An arginine in a loop marks this otherwise largely helical site on the target, an excisionase family DNA binding protein from Pseudonocardiaceae. The binder is a 125-residue nanobody, numbered sequentially along its chain. All structures and binding effects described here are computed, not measured.

Target sequence: MSLEVLNNSIRDDRVEPEDEPCRTDLPRPIVLTVKEACQVLRISRWTLYDLIRARAIETITIGRSRRIPVSSVSKYIERRLAEDLQ

Starting nanobody: QVQLVESGGGLVQTGGSLRLSCAASGRTSSINVVGWFRQAPGKEREFVSSIAISAGYPFYANSVKGRFTISRDNAKNTVYLQMNSLKAEDTAVYYCAALRLSRDSGGRLEYSVYWGQGTQVTVSS

A model of the two together, with the target as the first chain:
Amino acid sequence: MSLEVLNNSIRDDRVEPEDEPCRTDLPRPIVLTVKEACQVLRISRWTLYDLIRARAIETITIGRSRRIPVSSVSKYIERRLAEDLQ
Amino acid sequence: QVQLVESGGGLVQTGGSLRLSCAASGRTSSINVVGWFRQAPGKEREFVSSIAISAGYPFYANSVKGRFTISRDNAKNTVYLQMNSLKAEDTAVYYCAALRLSRDSGGRLEYSVYWGQGTQVTVSS
């Protein structure tokens, strides 16, 4: 199978099929796609990349995909909120 | 402008449960995140939990994972913190906070933070 257009649109195969856990006894690593991180923070892709370039949000690469650890999003949120405590 | 009002605090025995509420009013439709912080006497205010409002995605400090659950009801503009298995070290004033991210007319990212007045949680043996 050699189809350039369909393959170009399939990025989430590497993460999707993990069955959702039936209970809470296994912590699973939580990483987000770029799209998911934008949805979580309710920001544009442009804004997310600005934050990545400024190192306000750290990312990792899994294969050829950029992923955003949930911990990175959480730390960003904490940092923004904490700056107003002073 | 956003106003936040916490409720649900009180006195509870070790091992007990409480549910805190954070009701938001005003211009709430663009709030990105609502979170809970707590401050014990003589200590700095510390992060407890937050929820990304649009996605309903929760975050937790390690000290409360498995015991606390954050949730939201967007129709009521309210965020809840269900606190189970409470310990003496959970005693604190709990504050709700809301974060809005936006861009100014020049395209620069800016943010606004709104705080509630706090609600006391006291855990006794």

At the start, CDR1 hydrogen-bonds to that arginine, target Arg42. CDR2 covers a nonpolar patch around target Val40 and Val70, while CDR3 spans the target helices bearing Asp50 and Arg80.

The first mutant has glutamine in place of Tyr57 in CDR2, and its predicted affinity is severely compromised. The tyrosine rests on target Val40 and Val70, whereas the mutant cannot be placed reliably. A polar amide probably suits these valines poorly.

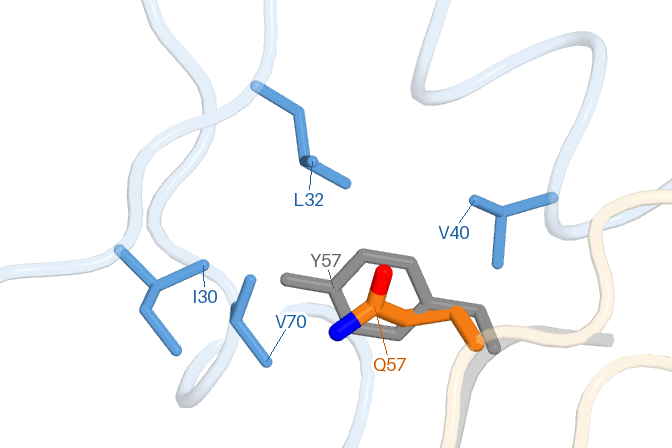
Glutamine (orange) in place of Tyr57 (gray), overlaid on the earlier pose, with target Val40 and Val70 (blue). These views use one predicted model apiece and draw its polar contacts as dashes; the text goes by what most predictions agree on, which may be fewer bonds.

When tryptophan in place of Tyr57 and lysine in place of Leu109 are introduced, the modelled complex is weaker. Leu109, in CDR3, originally touches target Thr47 and Leu51; the new contacts are uncertain. The larger ring, the added charge or both could be responsible.

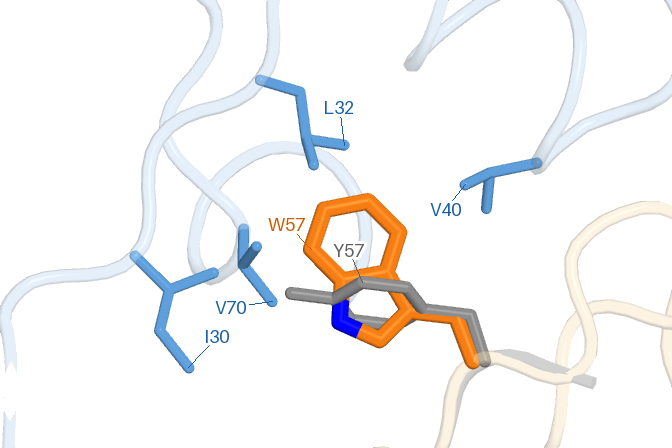
Tryptophan in place of Tyr57, overlaid on the earlier pose beside target Val40 and Val70.

With lysine in place of Tyr57, the binder is expected to bind far worse. No dependable pose emerges, but as with glutamine, the likely difficulty is a polar tip where the ring covered target valines.

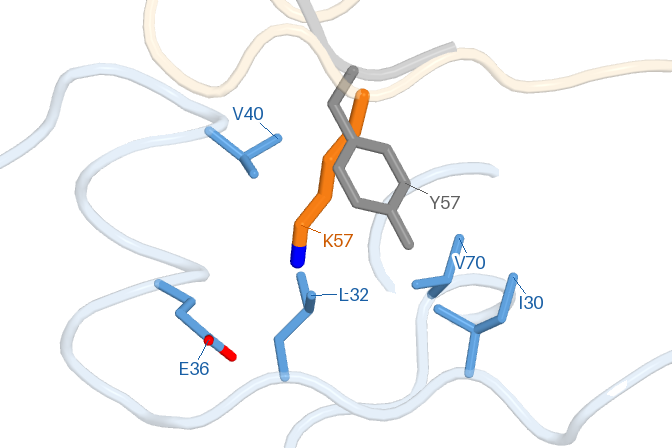
Lysine in place of Tyr57, overlaid on the earlier pose near target Glu36, Val40 and Val70.

In the prediction, alanine in place of Phe59 appears to compromise binding. This CDR2 ring lies across target Val40, Val70, Val73, Ser74 and Ile77. The mutant's contacts are unresolved, but a methyl group could hardly cover the same surface.

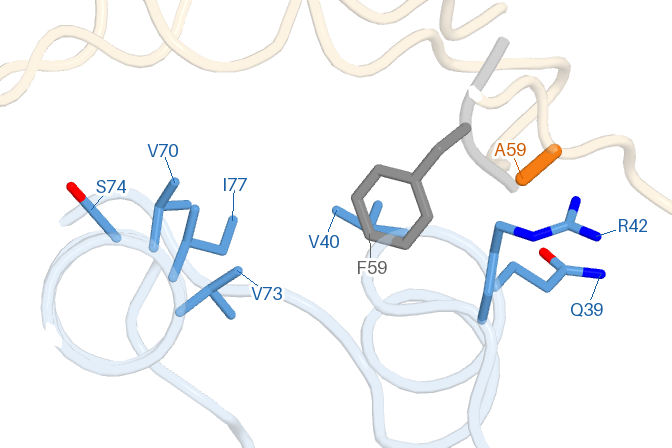
Alanine in place of Phe59, with target Val40, Val70, Val73, Ser74 and Ile77.

Once glutamate in place of Leu109 is introduced, predicted binding is neither clearly tighter nor weaker. The pose shifts: glutamate leaves target Leu51, touches Ile43 and Thr47, and hydrogen-bonds to Thr47 and the Ser44 backbone. Among other rearrangements, binder Arg103 loses its hydrogen bond to target Thr47 and its salt bridge with Asp50. Gains and losses may cancel, and the starting design remains the best so far.

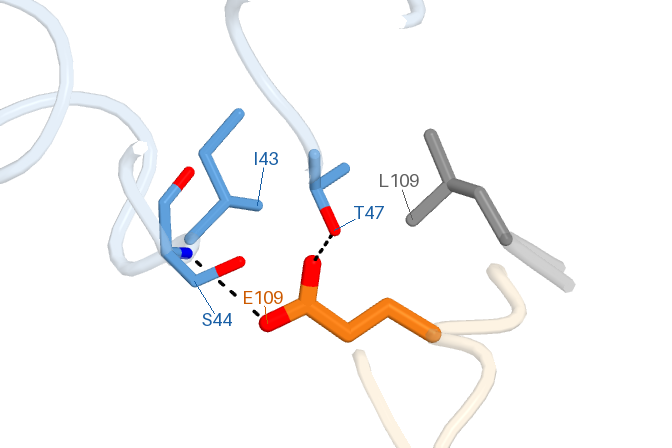
Glutamate in place of Leu109, with the old binder overlaid on the new pose near target Ile43, Ser44 and Thr47.

If alanine in place of Ser54 and methionine in place of Tyr57 are applied, computed binding goes up. Alanine keeps serine's contact with target Arg42, and methionine keeps target Val40 but not Val70. Binder Pro58 gains a backbone hydrogen bond to target Arg28. Methionine may supply the nonpolar surface that glutamine and lysine lack at their tips, although neither change is tested alone. Both are carried forward.

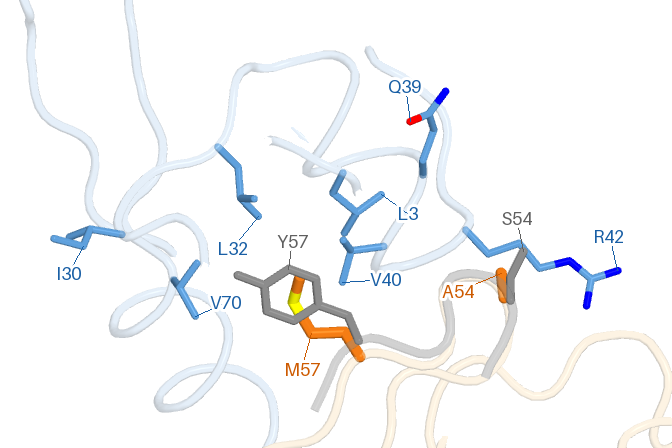
Methionine in place of Tyr57 and alanine in place of Ser54, with target Val40, Arg42 and Val70.

For glutamate in place of Ala55 with isoleucine in place of Leu99, predicted affinity falls far below that of the best design so far. Ala55 in CDR2 touches target Val40, and Leu99 in CDR3 lies against target Arg80 and Leu81. The mutant has no trustworthy pose; charge beside the valine or altered branching at position 99 could each be costly.

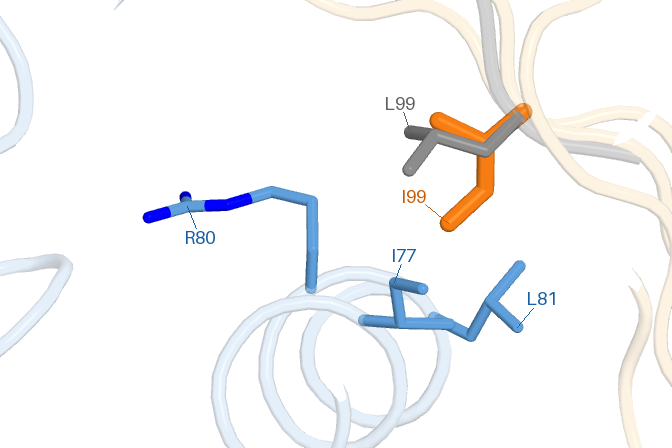
Isoleucine in place of Leu99, overlaid on the earlier pose near target Ile77, Arg80 and Leu81.

When alanine in place of Arg103 is introduced, the modelled complex is much weaker. This CDR3 arginine leans on target Trp46, hydrogen-bonds to Thr47 and forms a salt bridge with Asp50. The mutant's placement is uncertain, but alanine has neither the reach nor the charge for that role, which probably explains the loss.

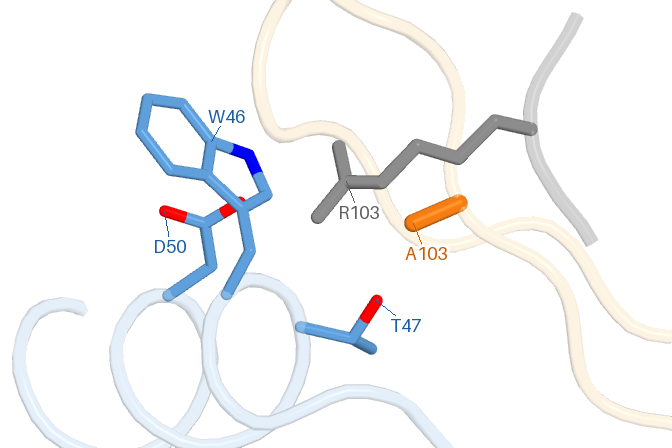
Alanine in place of Arg103, with target Trp46, Thr47 and Asp50.

With glutamate in place of Asn32 and methionine in place of Ala54, the binder is expected to bind far worse. Asn32 in CDR1 hydrogen-bonds to the backbone of target Leu41 and Arg42, and Ala54 sits against that arginine. The new contacts cannot be assigned. Glutamate lacks the amide's hydrogen-bond donor and methionine may crowd the loop, so either could contribute.

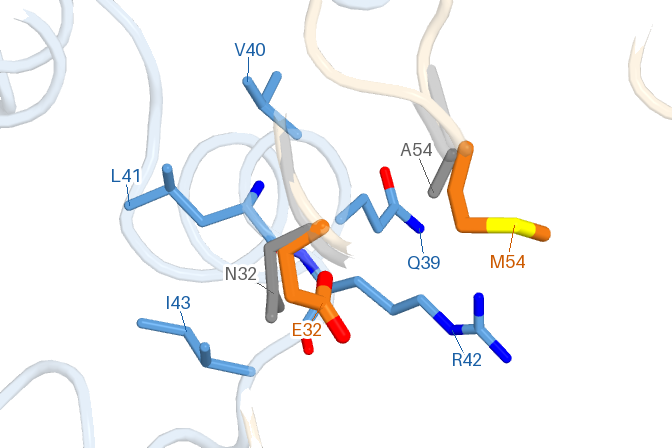
Methionine in place of Ala54 and glutamate in place of Asn32, overlaid on the earlier pose near target Leu41 and Arg42.

As modelled, leucine in place of Ser30 with tyrosine in place of Leu99 appears to compromise binding severely. Ser30 in CDR1 only grazes target Arg42, while Leu99 sits against target Arg80 and Leu81. Tyrosine may be too bulky there, but with paired changes and no settled pose, the cause stays open.

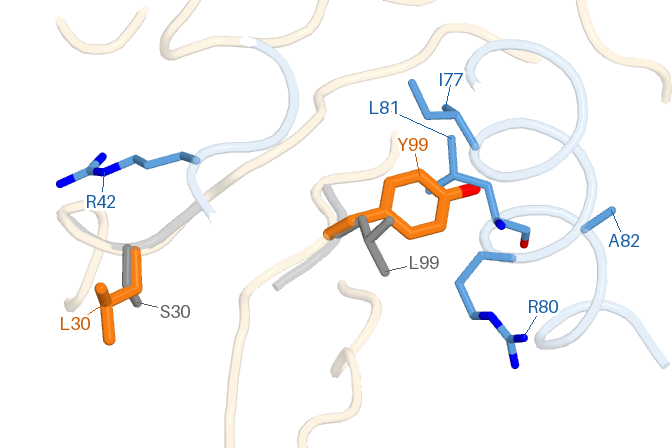
Tyrosine in place of Leu99 and leucine in place of Ser30, overlaid on the earlier pose near target Arg42, Arg80 and Leu81.

Once glycine in place of Ser29 and alanine in place of Leu99 are introduced, the nanobody becomes a much weaker binder in the prediction. Ser29 makes a backbone hydrogen bond to target Arg42, and the mutant's contacts are unclear. Glycine may loosen CDR1, and alanine may leave a gap beside target Arg80 and Leu81.

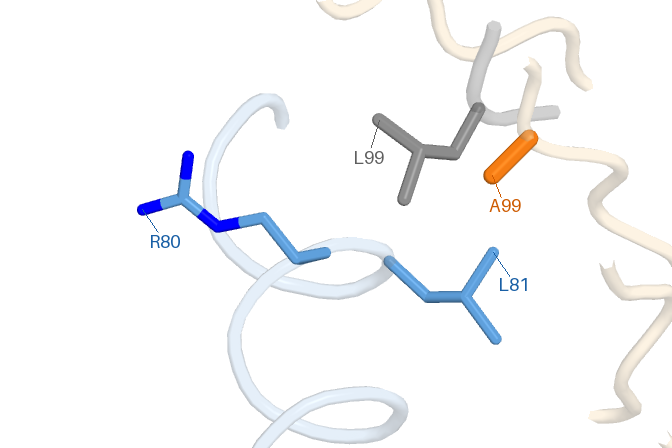
Alanine in place of Leu99, with target Arg80 and Leu81.

If valine in place of Ala55 and lysine in place of Tyr111 are applied, computed binding goes up. Valine keeps the contact with target Val40 and offers it more nonpolar surface. In CDR3, lysine touches target Arg80 as tyrosine did, but brings like charges together. The contacts alone do not explain the gain, and both changes are kept.

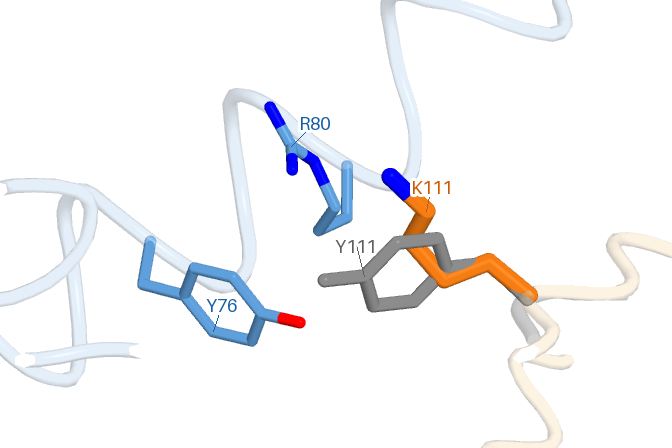
Lysine in place of Tyr111, with the old binder overlaid on the new pose near target Tyr76 and Arg80.

Predicted affinity for valine in place of Ile53 with glutamine in place of Leu99 is severely compromised. Ile53 in CDR2 has no lasting target contact, Leu99 here touches target Arg80, and the mutant cannot be positioned with confidence. Every mutant lacking Leu99 fares badly, suggesting that its shape matters, although each carries a second change.

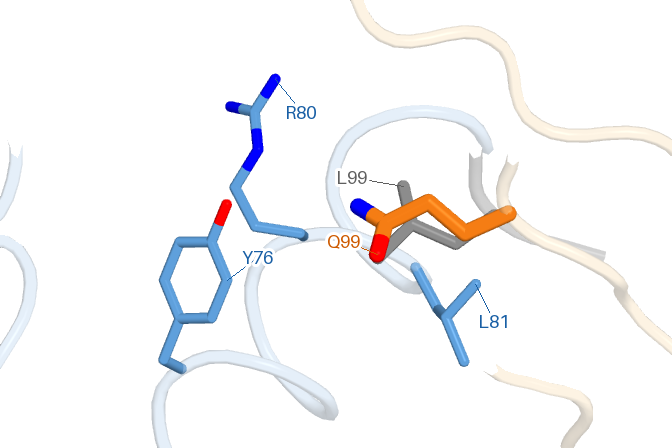
Glutamine in place of Leu99, with target Tyr76, Arg80 and Leu81.

When histidine in place of Lys111 is introduced, the modelled complex is tighter. Histidine, mostly neutral, stays against target Arg80 and probably relieves the repulsion. Binder Leu101 also gains contact with target Tyr76. This mutant becomes the best design so far.

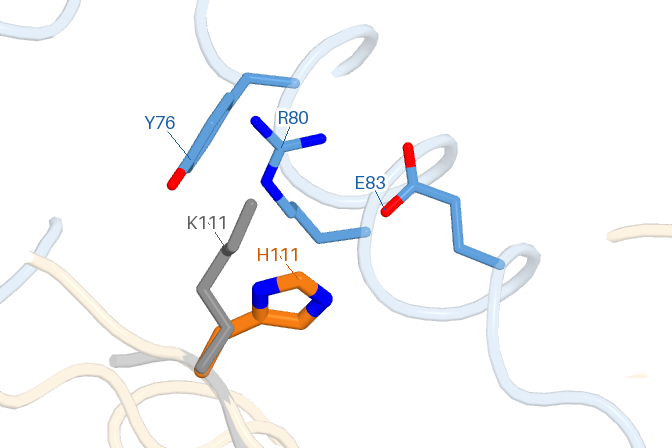
Histidine in place of Lys111, with target Tyr76, Arg80 and Glu83.

With serine in place of Glu110, the binder is expected to bind about equally well. Neither residue at this CDR3 position engages the target steadily, which may be why the charge matters little. Glu110 is retained.

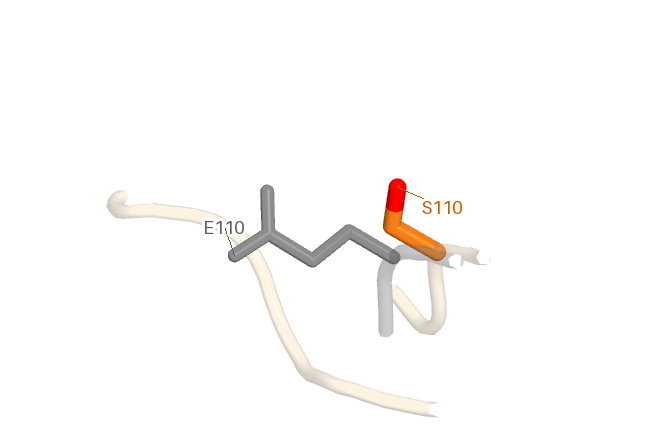
Serine in place of Glu110, with the old binder overlaid on the new pose and no target residue close enough to draw.

In the prediction, proline in place of Leu109 appears to boost binding. Proline preserves the contacts with target Thr47 and Leu51 and adds Asp50. Binder Leu101 gains target Leu41, while binder Arg103 stops packing against Thr47 but keeps its hydrogen bond. The ring may hold CDR3 in a favorable shape, and the change is carried forward.

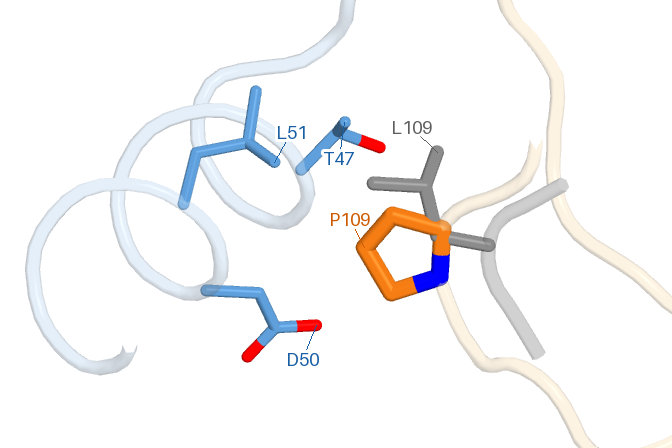
Proline in place of Leu109, with target Thr47, Asp50 and Leu51.

Once lysine in place of Phe59 is introduced, the nanobody is predicted to become a far weaker binder. Phenylalanine covers target Val70, Val73, Ser74 and Ile77, whereas lysine reaches only Ser74. As with alanine, lost nonpolar contact is the likely cause, and Phe59 stays.

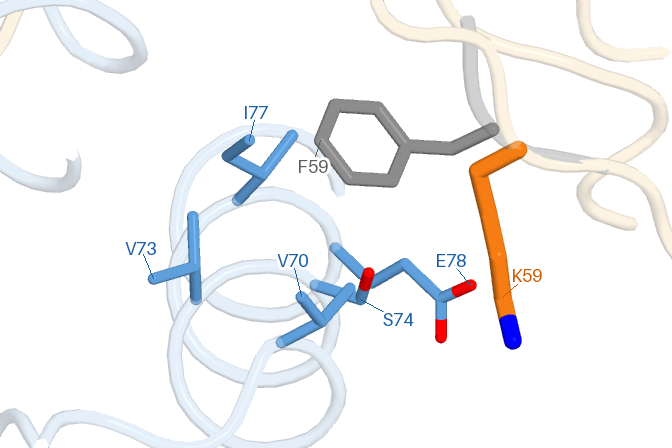
Lysine in place of Phe59, with target Val70, Val73, Ser74 and Ile77.

The best design overall differs from the start by Ala54, Val55, Met57, Pro109 and His111. It is predicted to bind far better, with a confidently modelled interface.

Final nanobody: QVQLVESGGGLVQTGGSLRLSCAASGRTSSINVVGWFRQAPGKEREFVSSIAIAVGMPFYANSVKGRFTISRDNAKNTVYLQMNSLKAEDTAVYYCAALRLSRDSGGRPEHSVYWGQGTQVTVSS

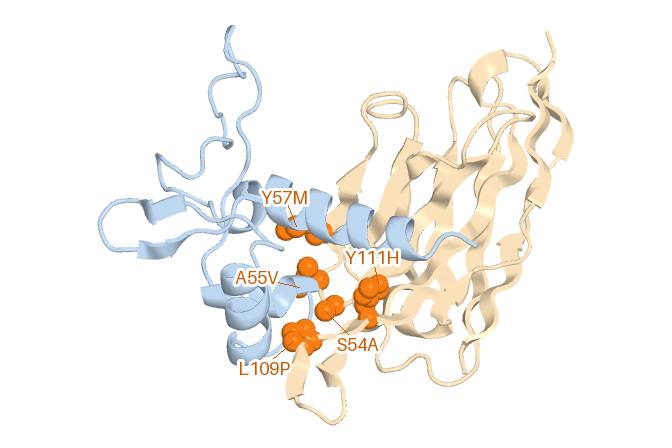
The final complex, with the target pale blue, the binder pale orange and side chains that differ from the start as orange spheres.

The predictions favor a binder that covers the target's valine patch with nonpolar side chains: phenylalanine at 59 over Val70, Val73 and Ile77, and valine at 55 and methionine at 57 against Val40, though the last two are supported only by paired changes. At the target's Arg42 loop, the favored design keeps hydrogen bonds from binder Ser29 and Asn32 and a small residue at 54. Framework residues Phe37, Arg45, Phe47 and Trp115 also make contact but are untested.

In CDR3, the predictions favor arginine at 103 to pair with target Asp50, proline at 109 beside it, and leucine at 99 and histidine at 111 against target Arg80. They argue against polar or charged tips at 57, a small or charged residue at 59, shortening Arg103, a positive charge at 111 and, less certainly, any replacement of Leu99.